Researcher: The target is a bacterial MazG-related protein. Its binding site lies mainly on the helices near its C-terminus, with neighbouring loops and the end of the chain.

Target sequence: MSEKVKVALKWLKELLDADGVEYQIVGGLAATIHGGSREIADIDLYIHNFDANKVLARVSQFISKPLIHYAEYGWDLEYFQLVYQDQKIEIGLSHNTKIQSALDGSWHQLEIDFSESVSKSYLGIELPVIPVHHLVEYKRILGREVDLIDIQELTLDI

The starting design, a 63-residue minibinder: NNLTPEERERRIRIIEIFSAYFYIIQAILAIGKKLGLENSPETKAAVEAVKENVRKAVKKARQ

Predicted starting complex, target first:
Amino acid sequence: MSEKVKVALKWLKELLDADGVEYQIVGGLAATIHGGSREIADIDLYIHNFDANKVLARVSQFISKPLIHYAEYGWDLEYFQLVYQDQKIEIGLSHNTKIQSALDGSWHQLEIDFSESVSKSYLGIELPVIPVHHLVEYKRILGREVDLIDIQELTLDI
Amino acid sequence: NNLTPEERERRIRIIEIFSAYFYIIQAILAIGKKLGLENSPETKAAVEAVKENVRKAVKKARQ
């Protein structure tokens, strides 16, 4: 289970670091790294929009969904998807990402601040991760059942 | 998506409770770290007191 995640994270970190690409681990993986208990299905991260073409060129053989404007299920962003050795990786572009509240339908800008990434060790790999309070804030806006579970765990189990 | 208006309002209240107290806990931990008291009994007691208040508030909101 975690071996696929570790192999993919190690590969991804080496690739992005080699090209000097700033990134931030977010989503369910970030919640787990900060102490959550949910199993990892995907590796979710953001990069700057200006790095998109450089990364796409380096990962072309692993692309499972090309870079597209995605506007479904409460998300409005540009993203692409990789599969590396059976591990799904989702890479969003930080500029102009919007999220929709599941509670009242309102749309909000998602602010990814790469300068505030926190370094965390996960499976022996040092990763730049969204600060826990930024993670809680955007999950509060999304307001889905899974987001409540994550917020509750991050509040009570730290 | 499949929530009644009452269920939606309850979820909003519970999320707000967890989020507000999450920030309080982070502030307590930050102060403890700054004072060299991060793992002190005083800091741990303060965090646990906040968690206890969260549990009570959430229980009431779920009723």

How do they meet?

Modeller: Binder helix 1 runs across the site, while helix 2 reaches the target's last residues. The structures and binding outcomes here are all predictions, with no measured affinities behind them. Each step alters the best design so far, called the parent.

Researcher: Take two swaps together in helix 1, Phe18 to Lys and Ser19 to Tyr. What happens?

Modeller: Phe18 lies against target Leu148, Ile151, Gln152, Thr155 and Leu156, with a backbone hydrogen bond to Thr155, while Ser19 touches target Arg140. Predicted binding is much weaker, and no reliable pose emerges. A charge on that largely hydrophobic patch is a plausible cause, though the pair cannot separate the two swaps.

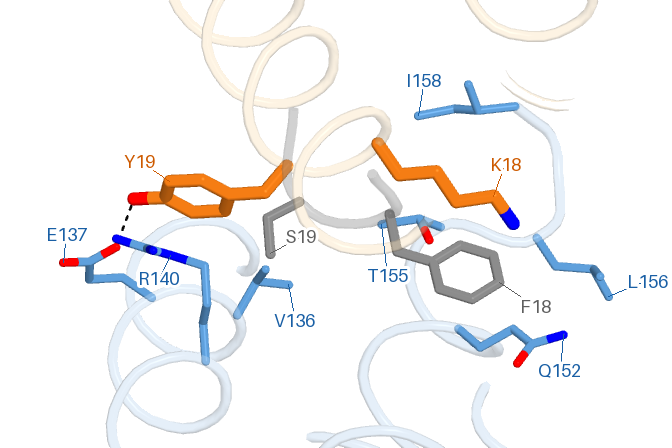
Phe18 to Lys and Ser19 to Tyr, with old side chains gray, new ones orange, and target residues, including Arg140, Gln152 and Leu156, blue. The close-ups each come from a single predicted structure, whose polar contacts are dashed; the text counts only contacts that most of the models share.

Researcher: What about Phe22 to Arg, one turn along?

Modeller: Phe22 sits among target Val132, His133, Val136, Leu154 and Thr155. The swap brings a large predicted loss and leaves the binder's placement uncertain. This mostly nonpolar pocket probably offers little to compensate for burying arginine's charge.

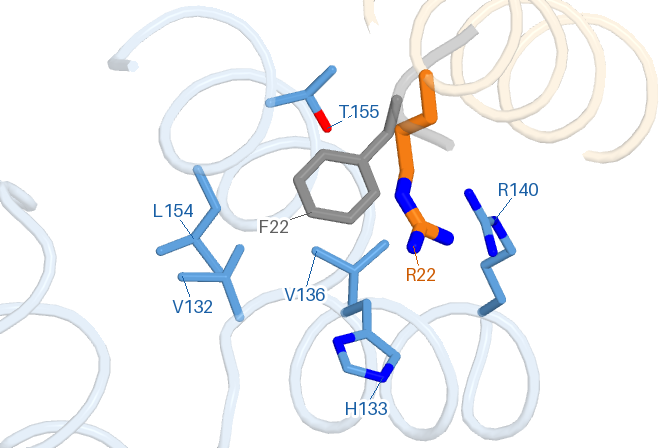
Phe22 to Arg beside target Val132, His133, Val136 and Thr155.

Researcher: And Lys51 to Met, in helix 2?

Modeller: Lys51 hydrogen-bonds to the backbone of target Leu156 and Ile158 and rests against Leu156. The variant is predicted to bind far worse, with no dependable pose. Methionine keeps a long side chain but cannot donate those hydrogen bonds, which may be what holds the target's tail.

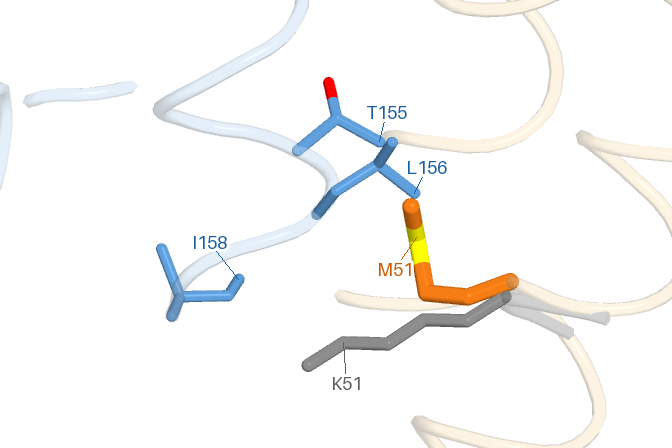
Lys51 to Met, laid onto the parent's pose, near target Thr155, Leu156 and Ile158.

Researcher: How does Phe22 to Trp fare?

Modeller: This replaces the ring beside target Val132, His133 and Val136 with a larger one. Predicted binding is weaker, so the starting design remains the parent. The new contacts cannot be trusted, but tryptophan may be too bulky for the pocket.

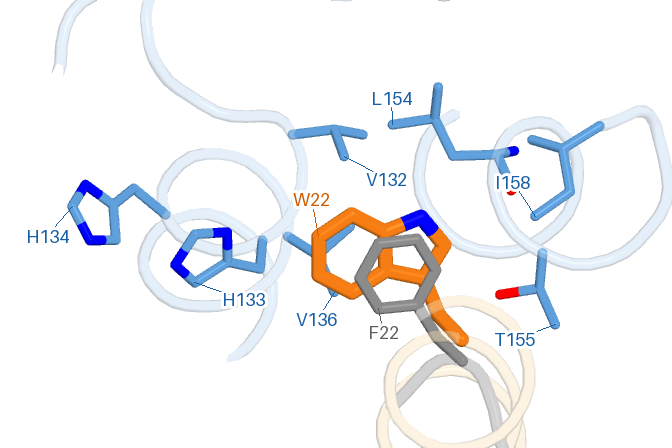
Phe22 to Trp, laid onto the parent's pose, near target Val132, His133 and Val136.

Researcher: What does Ser19 to Phe do?

Modeller: The serine touches only target Arg140. The swap gives a predicted gain, and this design becomes the parent. Phe19 keeps that contact and adds target Val136 and Glu137. A nonpolar group probably suits the valine and the carbon stems of the two charged residues better than a hydroxyl does.

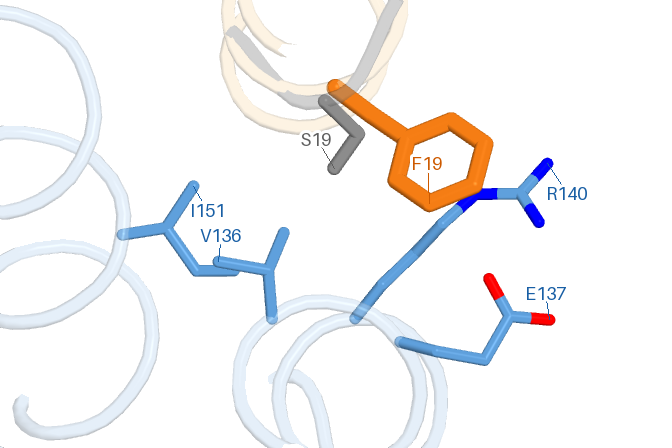
Ser19 to Phe beside target Val136, Glu137 and Arg140.

Researcher: With Phe19 in place, what about Phe22 to Tyr?

Modeller: In this parent, Phe22 contacts target Val132, His133, Val136, Thr155 and Ile158. Predicted binding becomes much weaker. Tyr22 loses Val136 and Ile158, and binder Arg62 loses its hydrogen bond to target Gln152. The added hydroxyl may fit poorly and shift the binder.

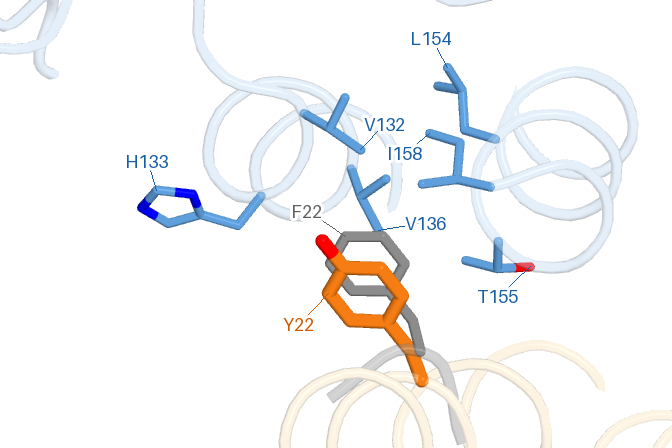
Phe22 to Tyr among target Val132, His133, Val136 and Thr155.

Researcher: And Ile25 to Tyr, farther along helix 1?

Modeller: Ile25 only grazes target Thr155 and Ile158. The predicted loss is large. Tyr25 finds no lasting contact. Binder Tyr21 gains contacts with target Thr155 and Leu156, but binder Phe18 leaves target Leu148 and Thr155, and binder Glu16 loses its salt bridge to target Arg140. Bulk at the edge seems to disturb the centre.

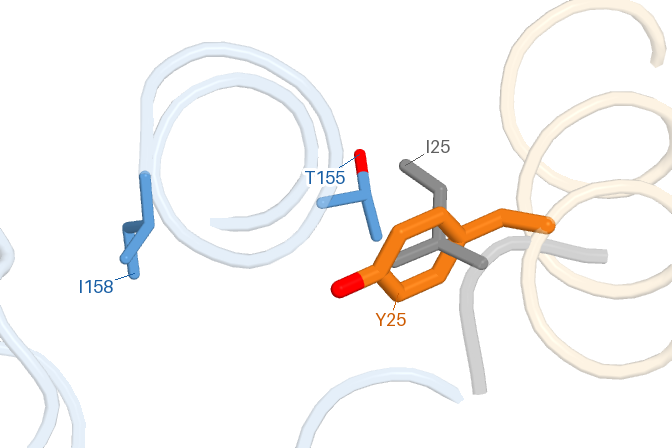
Ile25 to Tyr near target Thr155 and Ile158.

Researcher: What happens with Phe22 to Met?

Modeller: The parent's ring spans the pocket from target Val132 to Ile158. The methionine variant is predicted to bind far worse. Met22 reaches only target Thr155, and the same Glu16 and Phe18 contacts go as in the previous step. Hydrophobicity alone appears insufficient without the ring's flat, rigid shape.

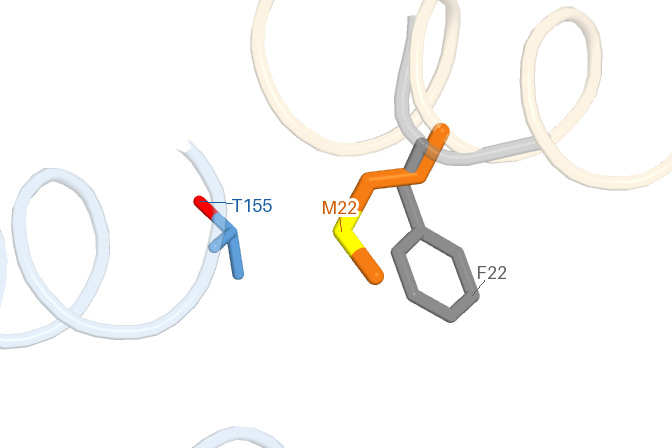
Phe22 to Met beside target Thr155, with the parent laid onto the new pose.

Researcher: What about Phe19 to Val?

Modeller: Phe19 covers target Val136, Glu137 and Arg140. Predicted binding is much stronger, and Val19 is carried forward. It touches only Arg140, while binder Phe18 regains its backbone hydrogen bond to target Thr155 and loses target Ile151. A compact nonpolar residue may let the helix seat better than either serine or phenylalanine does. More contacts need not mean a better fit.

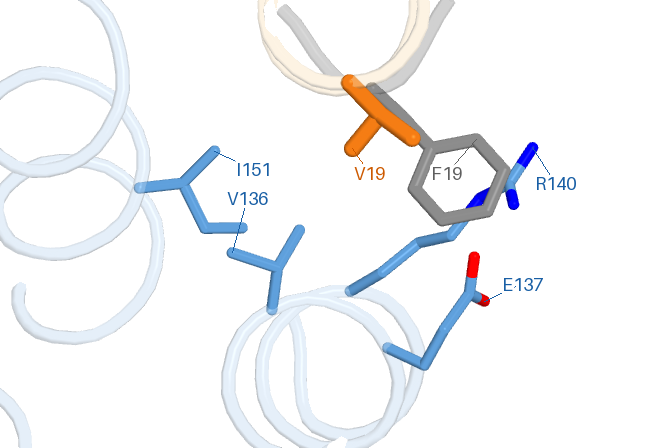
Phe19 to Val near target Val136, Glu137, Arg140 and Ile151.

Researcher: How does this parent respond to Phe18 to Ser?

Modeller: Phe18 lies on target Leu148, Gln152, Thr155 and Leu156. The result is a predicted loss. Ser18 keeps only the backbone hydrogen bond to Thr155, although binder Val19 picks up target Ile151 and binder Phe22 picks up target Ile158. This single swap suggests that the ring's packing matters in its own right.

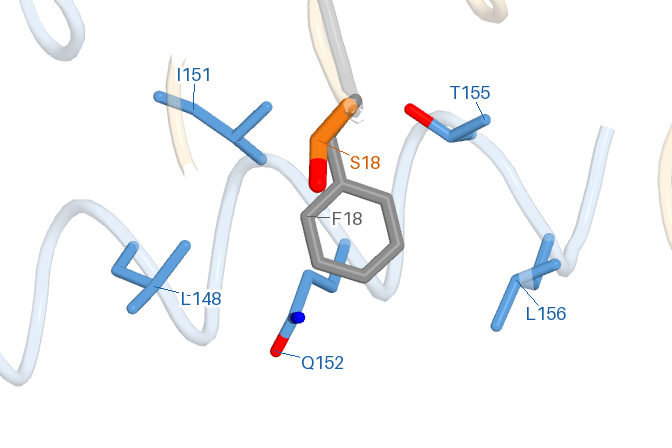
Phe18 to Ser facing target Leu148, Gln152, Thr155 and Leu156.

Researcher: And Ile12 to Val, early in helix 1?

Modeller: Ile12 rests on Leu103, in a target loop. Predicted binding is about the same, and the parent keeps isoleucine. Valine still reaches Leu103, so the extra carbon seems dispensable.

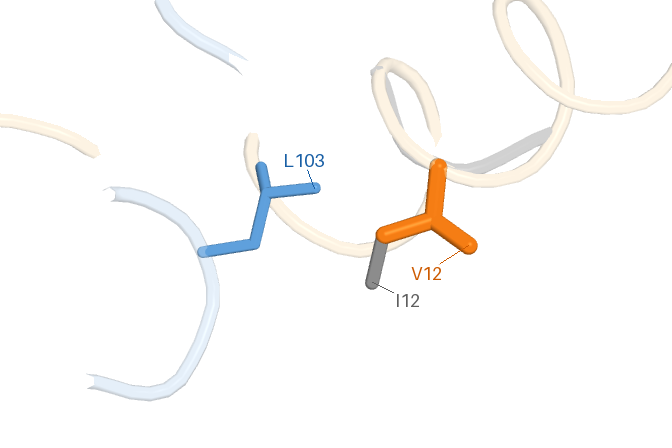
Ile12 to Val beside target Leu103.

Researcher: What about Ile15 to Tyr together with Ile25 to Thr?

Modeller: Ile15 nestles against target Arg140, Gly143 and Leu148, while Ile25 brushes target Thr155. The pair is predicted to bind far worse and yields no reliable pose. Tyrosine might crowd the target loop at Gly143, but the more polar residue at binder position 25 could also contribute.

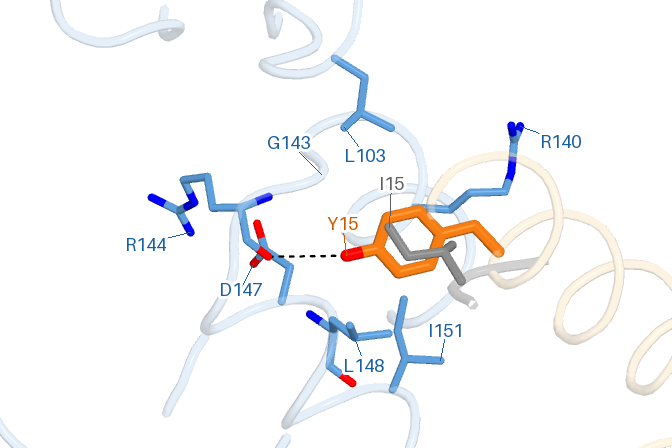
Ile15 to Tyr near target Arg140, Gly143 and Leu148.

Researcher: And Ile12 to Ala together with Tyr21 to Gly?

Modeller: Ile12 contacts target Leu103, and Tyr21, also in helix 1, skims target Thr155. Predicted binding is stronger, so both swaps join Val19 in the parent. Ala12 still meets Leu103 and Gly21 still skims Thr155. The contacts do not explain the gain, and neither swap can be credited alone.

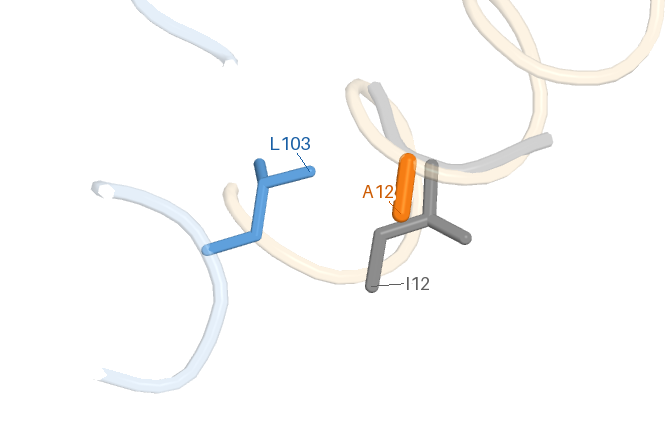
Ile12 to Ala beside target Leu103.

Researcher: In helix 2, what does Arg55 to Gln do?

Modeller: Arg55 leans on target Leu156. Predicted binding hardly changes, and the parent stays. Gln55 makes the same contact, and binder Val19 adds target Val136. The contact with Leu156 probably depends on side-chain carbons more than on charge.

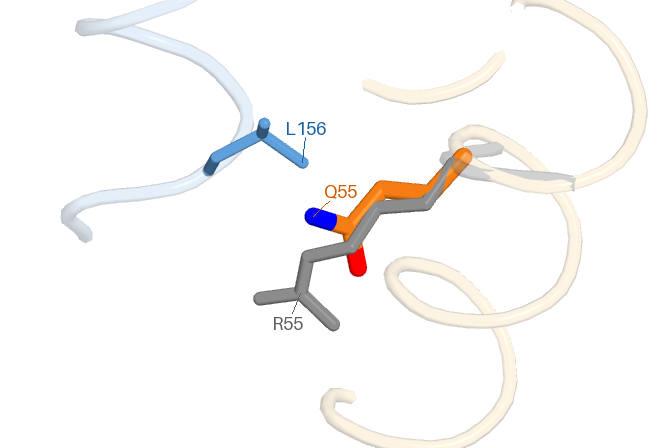
Arg55 to Gln beside target Leu156.

Researcher: How about Phe22 to Ser?

Modeller: Here Phe22 touches target Val132, His133, Val136 and Thr155. The variant is predicted to bind worse. Ser22 keeps only Val136 and Thr155, and binder Tyr23 stops packing against target Glu137. Serine probably leaves the pocket underfilled, with new contacts from binder Phe18, Val19 and Ile25 perhaps compensating in part.

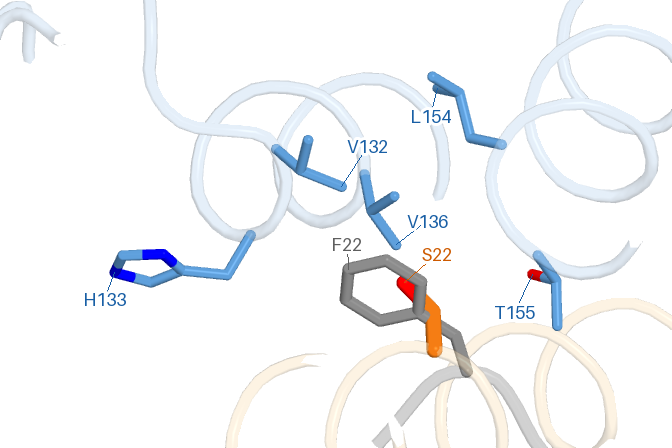
Phe22 to Ser among target Val132, His133, Val136 and Thr155.

Researcher: What about reversing a charge in helix 1, Glu9 to Lys?

Modeller: Glu9 has no persistent contact with the target. Predicted binding is essentially unchanged, and the swap is not kept. Lys9 just reaches target Leu103, while binder Arg8 and Arg11 lose their contacts with it. Position 9 seems too peripheral for its charge to matter much.

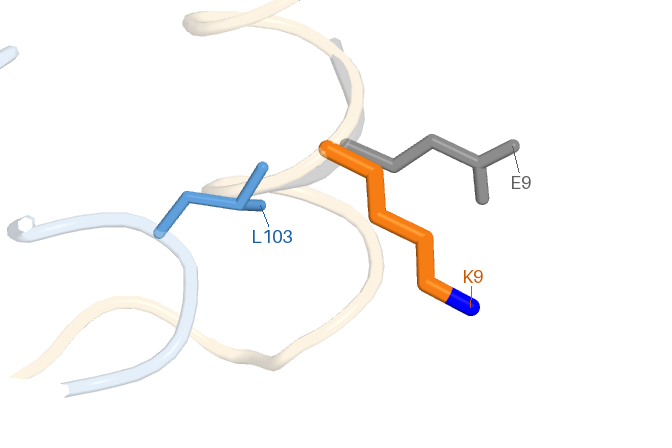
Glu9 to Lys near target Leu103.

Researcher: And Glu16 to Asp together with Phe18 to Arg?

Modeller: Glu16 forms a salt bridge with target Arg140, and Phe18 covers the patch between target Leu148 and Leu156. There is a large predicted loss, with no trustworthy pose. Arginine on that patch would echo the earlier lysine, but the shorter aspartate may also struggle to reach Arg140, so the cause stays unresolved.

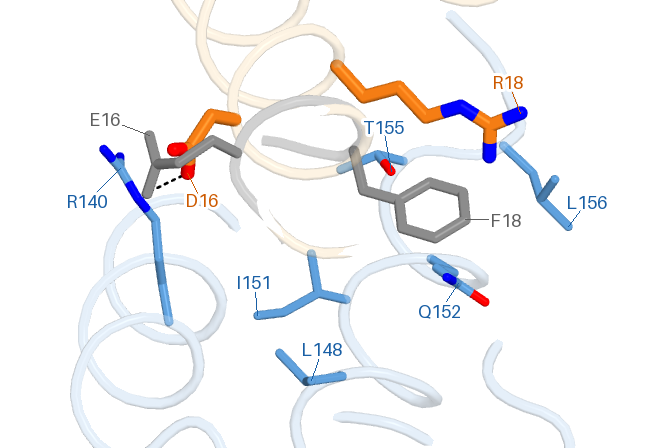
Glu16 to Asp and Phe18 to Arg near target Arg140, Leu148 and Leu156.

Researcher: What happens with Lys51 to Arg?

Modeller: Lys51 donates hydrogen bonds to the backbone of target Leu156 and Ile158. The variant is predicted to bind about equally well, so lysine stays. Arg51 keeps both bonds and adds one to the backbone of target Thr155. Set beside methionine, this suggests that either positively charged donor can serve.

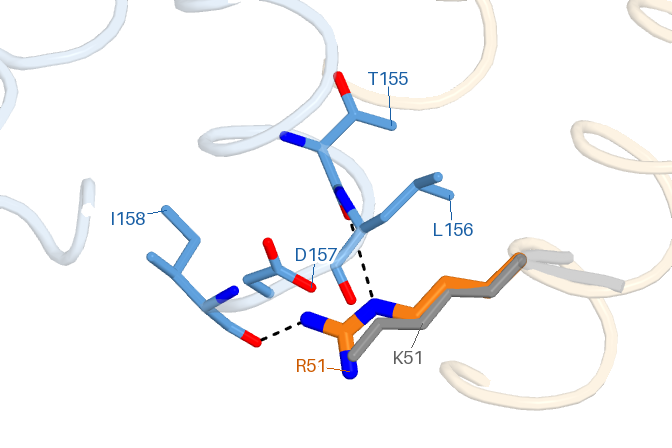
Lys51 to Arg beside target Thr155, Leu156 and Ile158.

Researcher: And Arg11 to Tyr, in helix 1?

Modeller: Arg11 lies against target Leu103 and Glu145 and hydrogen-bonds to the backbone of target Gly143. Predicted binding is weaker. Tyr11 touches target Glu145 and Leu148 but gives up Leu103 and the hydrogen bond. Losing these, along with a positive charge near Glu145, is the likely cost.

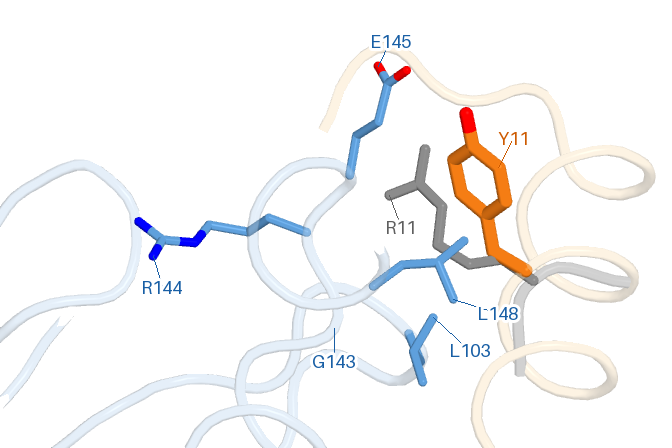
Arg11 to Tyr near target Leu103, Gly143, Glu145 and Leu148.

Researcher: Which design comes out best overall?

Modeller: The one carrying Ile12 to Ala, Ser19 to Val and Tyr21 to Gly, which is predicted to bind far better than the start.

Its sequence: NNLTPEERERRARIIEIFVAGFYIIQAILAIGKKLGLENSPETKAAVEAVKENVRKAVKKARQ

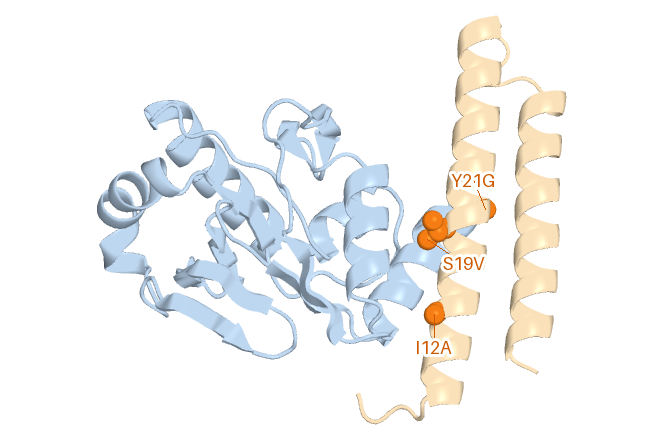
The final complex, with the target pale blue, the binder pale orange, and the changes at binder positions 12, 19 and 21 as orange spheres.

Researcher: So what does this target want from a binder?

Modeller: The predictions favor a hydrophobic face on helix 1 built around two phenylalanines. Binder Phe18 covers target Leu148, Gln152, Thr155 and Leu156, while binder Phe22 fills the pocket at target Val132, His133 and Val136 and outranks every replacement tried. At binder position 19, compact valine does best, and Ile15 sits nearby against target Gly143 and Leu148. Small residues at binder positions 12 and 21 are favored as a pair.

Around that face, the predictions favor positively charged donors that reach the target's backbone: arginine at binder position 11, and lysine or arginine at 51. Binder Glu16 pairs with target Arg140, though no step isolates its contribution. Binder positions 9 and 55 tolerate the swaps tried. The predictions argue against removing or reshaping either phenylalanine ring, putting charge in their place, dropping the donors, or placing tyrosine at position 25 and possibly 15.